# Substitutions in a minibinder against a DUF4388 domain-containing protein

The binder covers a surface of the DUF4388 domain-containing protein where helices meet loops. Aromatic side chains form a nonpolar patch, bordered by glutamines and by a loop rich in arginine and lysine. The binder has 89 residues and faces this surface mainly with its first and third helices. All structures and binding effects described here are computed rather than measured.

Target sequence: MKQENELPFGSDILADLQRGKLMIVNARKRNGLILYKDFHAEFAGPGSAVGGSFDMACQRVLPVGNFSLLEPESDEDRQKAYLIRRQWIRFTKQVTDEPQPIQRAQKILTQFEAFFDAQTVAQMPDEAFARLVGVLPQTVHMVRRSGGDSDGSRR

Starting binder sequence: DDDEEEEEAIEERILELLKAVVELEDGDFDEEKAEKVFKELIELLEELLAEDDDDDDDDSSAEAMIVEMLLFNLQELMKWRRRRARRRR

Each variant is made from, and compared with, the working design, meaning the best binder so far. Substitutions always refer to the binder.

## L18M and N73Y

What follows from L18M in helix 1 and N73Y in helix 3?

Prediction: Binding is greatly reduced, and no reliable pose emerges. In the starting binder, L18 rests against target Q87, while N73 hydrogen-bonds to that glutamine's backbone and side chain. Tyrosine is probably too large to reproduce those bonds, though its effect cannot be separated from that of L18M.

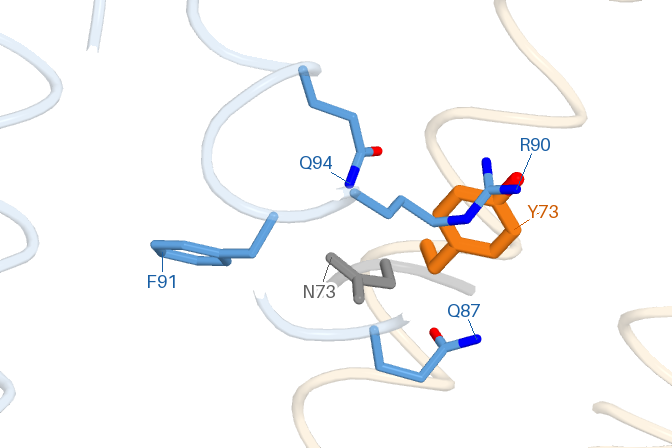
N73Y near target Q87, R90, F91 and Q94, with the old side chain gray, the new one orange and target residues blue. Dashes in these pictures mark polar contacts in a single prediction; a bond that most other predictions lack is treated as absent in the text.

## A62D and L70H

How does the binder fare with A62D and L70H, both in helix 3?

Prediction: It is a far poorer predicted binder, with no dependable placement. Binder A62 originally lies against target R28, K29 and R30, and binder L70 against target Q87. Aspartate might seem suited to the basic loop, but burying polar groups costs favorable interactions with water, a possible penalty at either position.

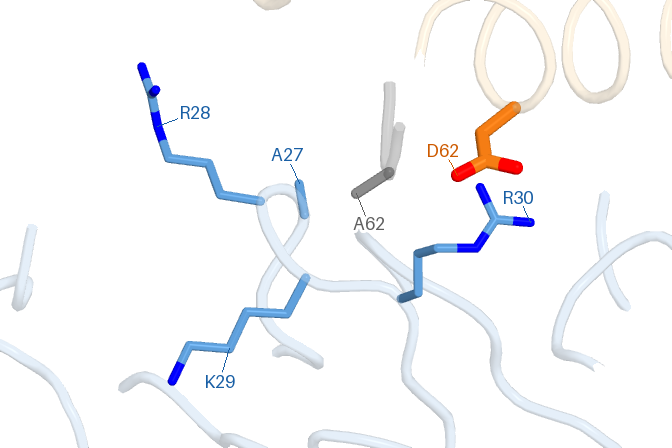
A62D beside target A27, R28, K29 and R30.

## V21L, D59N and A62L

What happens when V21L in helix 1 joins D59N and A62L in helix 3?

Prediction: Predicted binding is improved, and this becomes the working design. Binder position 21 has no steady contact before or after. D59N gives up a salt bridge with target R28, and A62L trades packing on the basic loop for slight contact with target K80 and I84.

Elsewhere, binder D26 gains a salt bridge with target R86, and binder I66 and F72 reach target I84 and Q111, respectively, while binder M65 loses some aromatic packing and N73 a hydrogen bond. These mixed changes single out no cause.

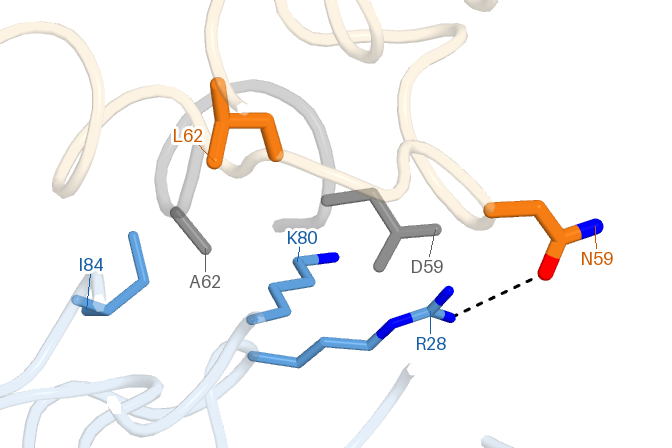
A62L and D59N with target R28, K80 and I84.

## D58E

Does D58E, which lengthens an acidic side chain in the loop before helix 3, make a difference?

Prediction: Predicted binding is essentially unchanged, so D58 stays. Its backbone hydrogen bond to target R28 gives way to a glancing contact. The retained negative charge may be enough beside this basic loop.

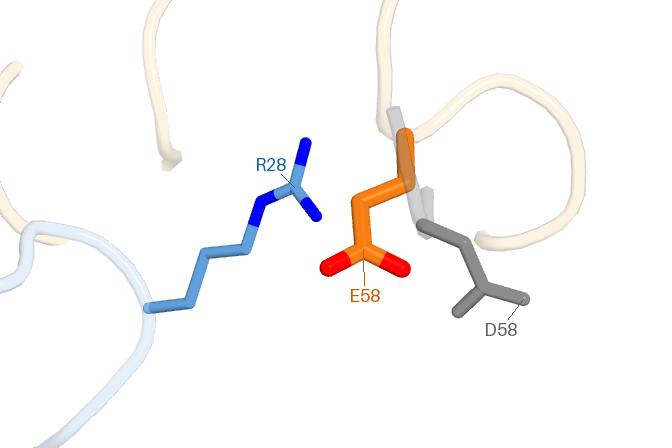
D58E next to target R28.

## E25Q

What is the effect of removing a charge from helix 1 with E25Q?

Prediction: The variant is a better predicted binder, and Q25 is carried forward. Binder E25 forms salt bridges with target R86 and R90, whereas glutamine hydrogen-bonds to target Q87 and lies against R90. An amide can both donate and accept hydrogen bonds, which may suit this spot. Binder M65 also regains target F43 and W88, so part of the benefit may be indirect.

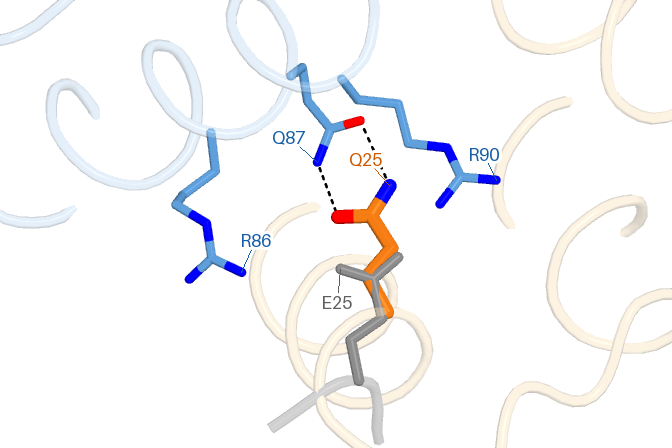
E25Q among target R86, Q87 and R90.

## L15E

How does adding a charge to helix 1 with L15E turn out?

Prediction: Predicted binding is sharply reduced, leaving no trustworthy pose. Binder L15 packs against target E76 and K80. Although glutamate could pair with the lysine, it sacrifices nonpolar surface and brings a like charge toward target E76. This position seems to need packing more than charge.

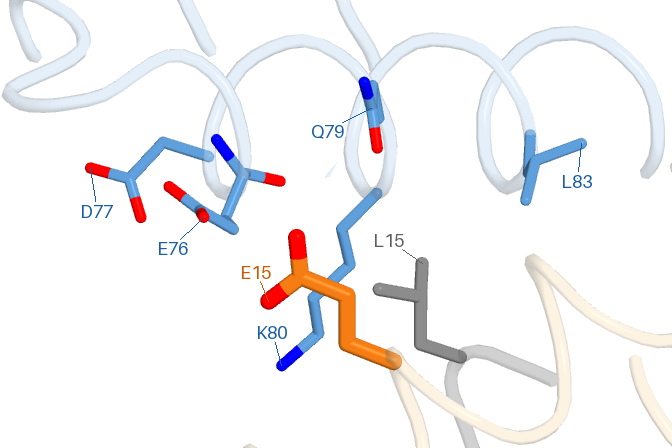
L15E with target E76, D77, Q79, K80 and L83.

## E7A and L62G

What comes of trimming two side chains, with E7A in helix 1 and L62G in helix 3?

Prediction: The pair improves predicted binding and enters the working design. Binder E7 has no steady contact, while A7 grazes target R28. Binder L62 brushes target A27 and R28 at this stage, and G62 extends that light contact to K29, R30 and P46.

Binder E11 gains a salt bridge with target R28, and binder I66 meets target A27, although binder L21 and V22 lose packing. Glycine may let the target loop settle closer, but neither substitution is tested alone.

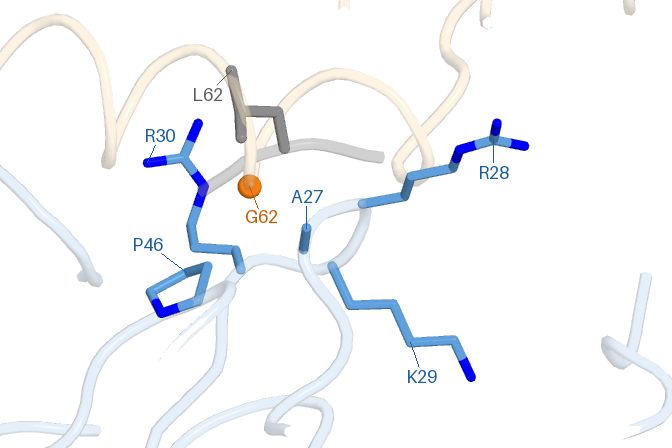
L62G beside target A27, R28, K29, R30 and P46.

## L18M, D58E, G62I and L70S

How do L18M, D58E, G62I and L70S act together?

Prediction: They give a much poorer predicted binder that cannot be placed with confidence. In the working design, L18 packs against target L83, I84 and Q87, binder L70 also meets Q87, and binder D58 and G62 skim the basic loop. Branched isoleucine could crowd that loop and serine could remove useful packing, but the individual effects are unresolved.

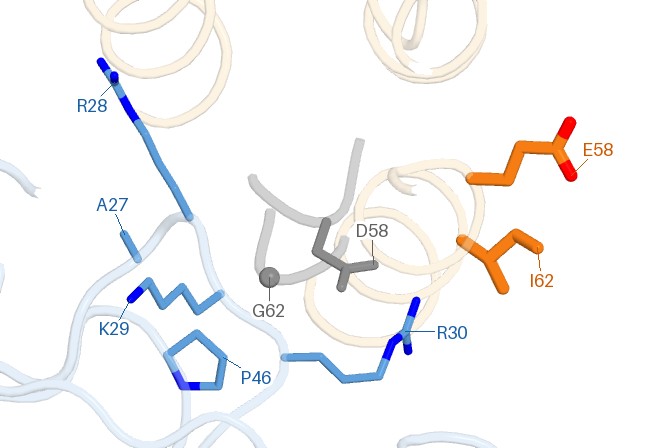
G62I and D58E near target A27, R28, K29, R30 and P46.

## N59A

What does N59A do by itself at the start of helix 3?

Prediction: Predicted binding is reduced, and N59 remains. Asparagine lightly touches target R28 and K29, while alanine reaches only R28. Binder E11 switches its salt bridge from target R28 to K80, and binder L18 and I66 lose target Q87 and A27, respectively. This rearrangement may matter more than the small local loss.

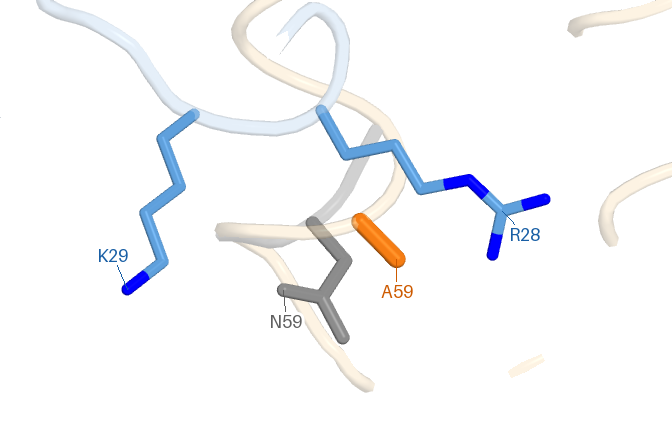
N59A alongside target R28 and K29.

## E11L, E68A, F72H and E76D

Where does E11L in helix 1, combined with E68A, F72H and E76D in helix 3, leave the design?

Prediction: Predicted binding is about the same, and the set is not adopted. E11L removes a salt bridge with target R28, while binder S61 gains a hydrogen bond to the backbone of target R30. Binder position 68 still grazes target F115, and H72 and D76 preserve their predecessors' packing against target F91 and Q94, respectively. These positions appear tolerant, though gains and losses could be cancelling.

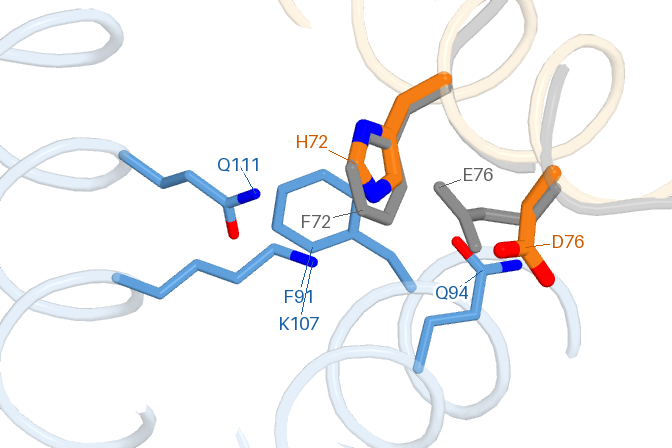
F72H and E76D with target F91, Q94, K107 and Q111.

## D58E, N59A, G62A and E63F

What results from clustering D58E, N59A, G62A and E63F around the start of helix 3?

Prediction: Predicted binding is greatly reduced, and the binder takes a different pose. The backbone hydrogen bond between binder position 63 and target A27 disappears. Binder E58 now rests on A27, while binder A59, A62 and F63 leave the basic loop for the vicinity of target I84. Added nonpolar surface may favor this other placement.

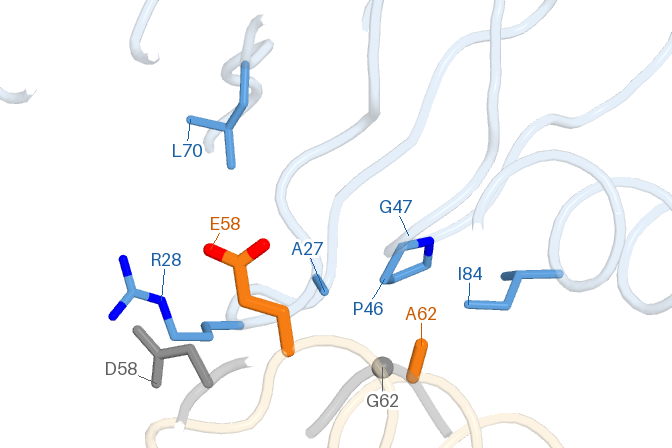
G62A and D58E with target residues including A27, R28, P46 and I84.

## Q25D, N59E, G62K and M69W

How does the design respond to Q25D in helix 1 plus N59E, G62K and M69W in helix 3?

Prediction: This is a far poorer predicted binder, with a shifted pose. Binder D25 replaces the hydrogen bond to target Q87 with salt bridges to R86 and R90. Binder E59 pairs with target R28, which binder K62 only brushes. M69W keeps target W88 but exchanges Q87 and F91 for F115.

Binder E63 loses its backbone bond to target A27, and binder M65 loses target P46. The extra bulk may displace helix 3 at a cost the new salt bridges cannot repay.

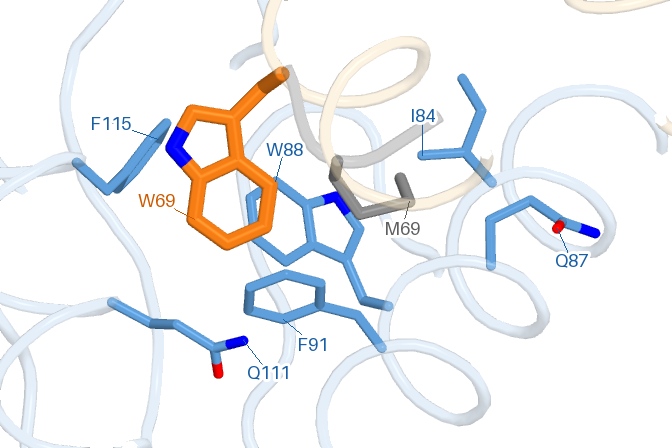
M69W among target residues including Q87, W88, F91 and F115.

## L18Y and N59M

What is expected from L18Y in helix 1 with N59M in helix 3?

Prediction: Together they reduce predicted binding. Binder Y18 retains leucine's packing against target L83, I84 and Q87 and adds a hydrogen bond to the L83 backbone. N59M loses the light contacts with target R28 and K29. That loss would fit the N59A result, but a cost from the larger tyrosine is also possible.

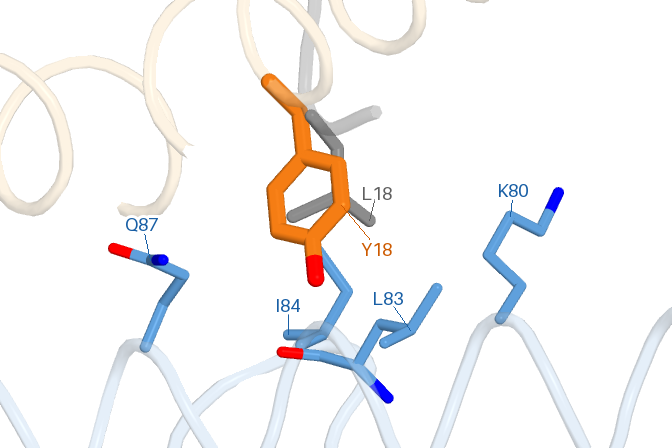
L18Y beside target K80, L83, I84 and Q87.

## L15D, S61D, G62W and M65Y

What do two acids and two aromatics, L15D, S61D, G62W and M65Y, bring about?

Prediction: Predicted binding is severely reduced, with no convincing pose. In the working design, L15 meets target K80, binder S61 and G62 border the basic loop, and binder M65 nestles among target R30, P46, W88, F115 and F116. L15D echoes the unfavorable L15E, and the rigid rings may fit poorly where glycine and flexible methionine sit. Any of the four could contribute.

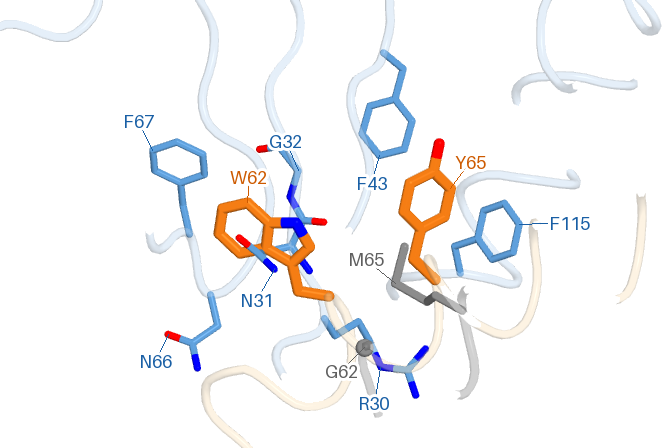
M65Y and G62W near target residues including R30, F43, N66 and F115.

## N59A, S61K, E63F and W80K

How do N59A, S61K, E63F and W80K, all in helix 3, affect the design?

Prediction: Predicted binding is improved, and all four are kept. Binder A59 now packs against target R28, which asparagine only grazes. Binder F63 retains the backbone bond to target A27 and adds packing on A27 and R28. Binder K61, like serine, rests on target R30, despite their like charges. W80K turns a position without steady contact into a salt bridge with target D97.

Binder E4 and D57 also gain salt bridges with target R28 and K29, respectively. Since N59A alone is unfavorable and E63F also occurs in a much poorer variant, the credit belongs to the combination.

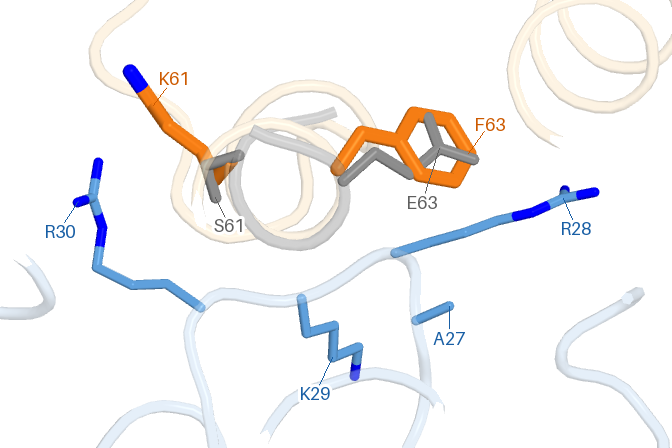
E63F and S61K beside target A27, R28, K29 and R30.

## The resulting design and what the target favors

The best design carries E7A, V21L, E25Q, D59A, S61K, A62G, E63F and W80K. It is a far better predicted binder than the start, with a confidently modelled interface.

Final binder sequence: DDDEEEAEAIEERILELLKALVELQDGDFDEEKAEKVFKELIELLEELLAEDDDDDDDASKGFAMIVEMLLFNLQELMKKRRRRARRRR

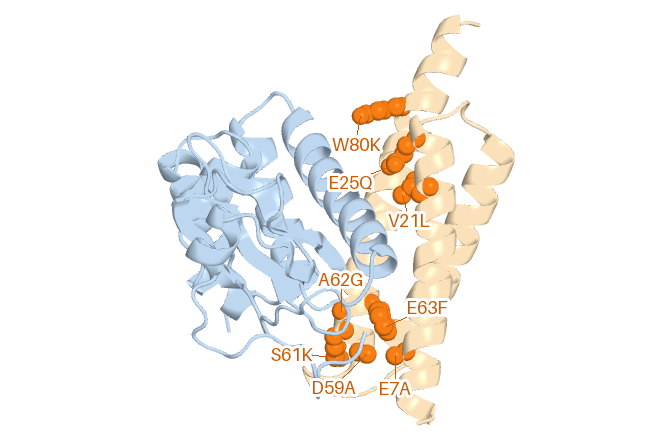
The whole final complex, with the target pale blue, the binder pale orange and side chains that differ from the start as orange spheres.

The predictions favor a nonpolar core, with binder M65, I66, M69 and F72 covering the patch formed by target F43, P46, W88, F91, F115 and F116. Leucines at binder positions 15, 18 and 70 pack along the target helix bearing K80, L83 and Q87. Amides at binder positions 25 and 73 hydrogen-bond to target Q87, with Q25 supported by a single substitution.

Around the target's basic loop, the favored arrangement combines binder G62, a backbone bond and packing from F63, and acids at positions 4, 11 and 57. At the far end of helix 3, binder K80 pairs with target D97.

The predictions argue against an acid at binder position 15 and, less certainly because the substitutions come in groups, against large aromatics at 65, 69 and 73 or polar residues at 70. They favor preserving the core packing and the fit against the loop over adding salt bridges at their expense.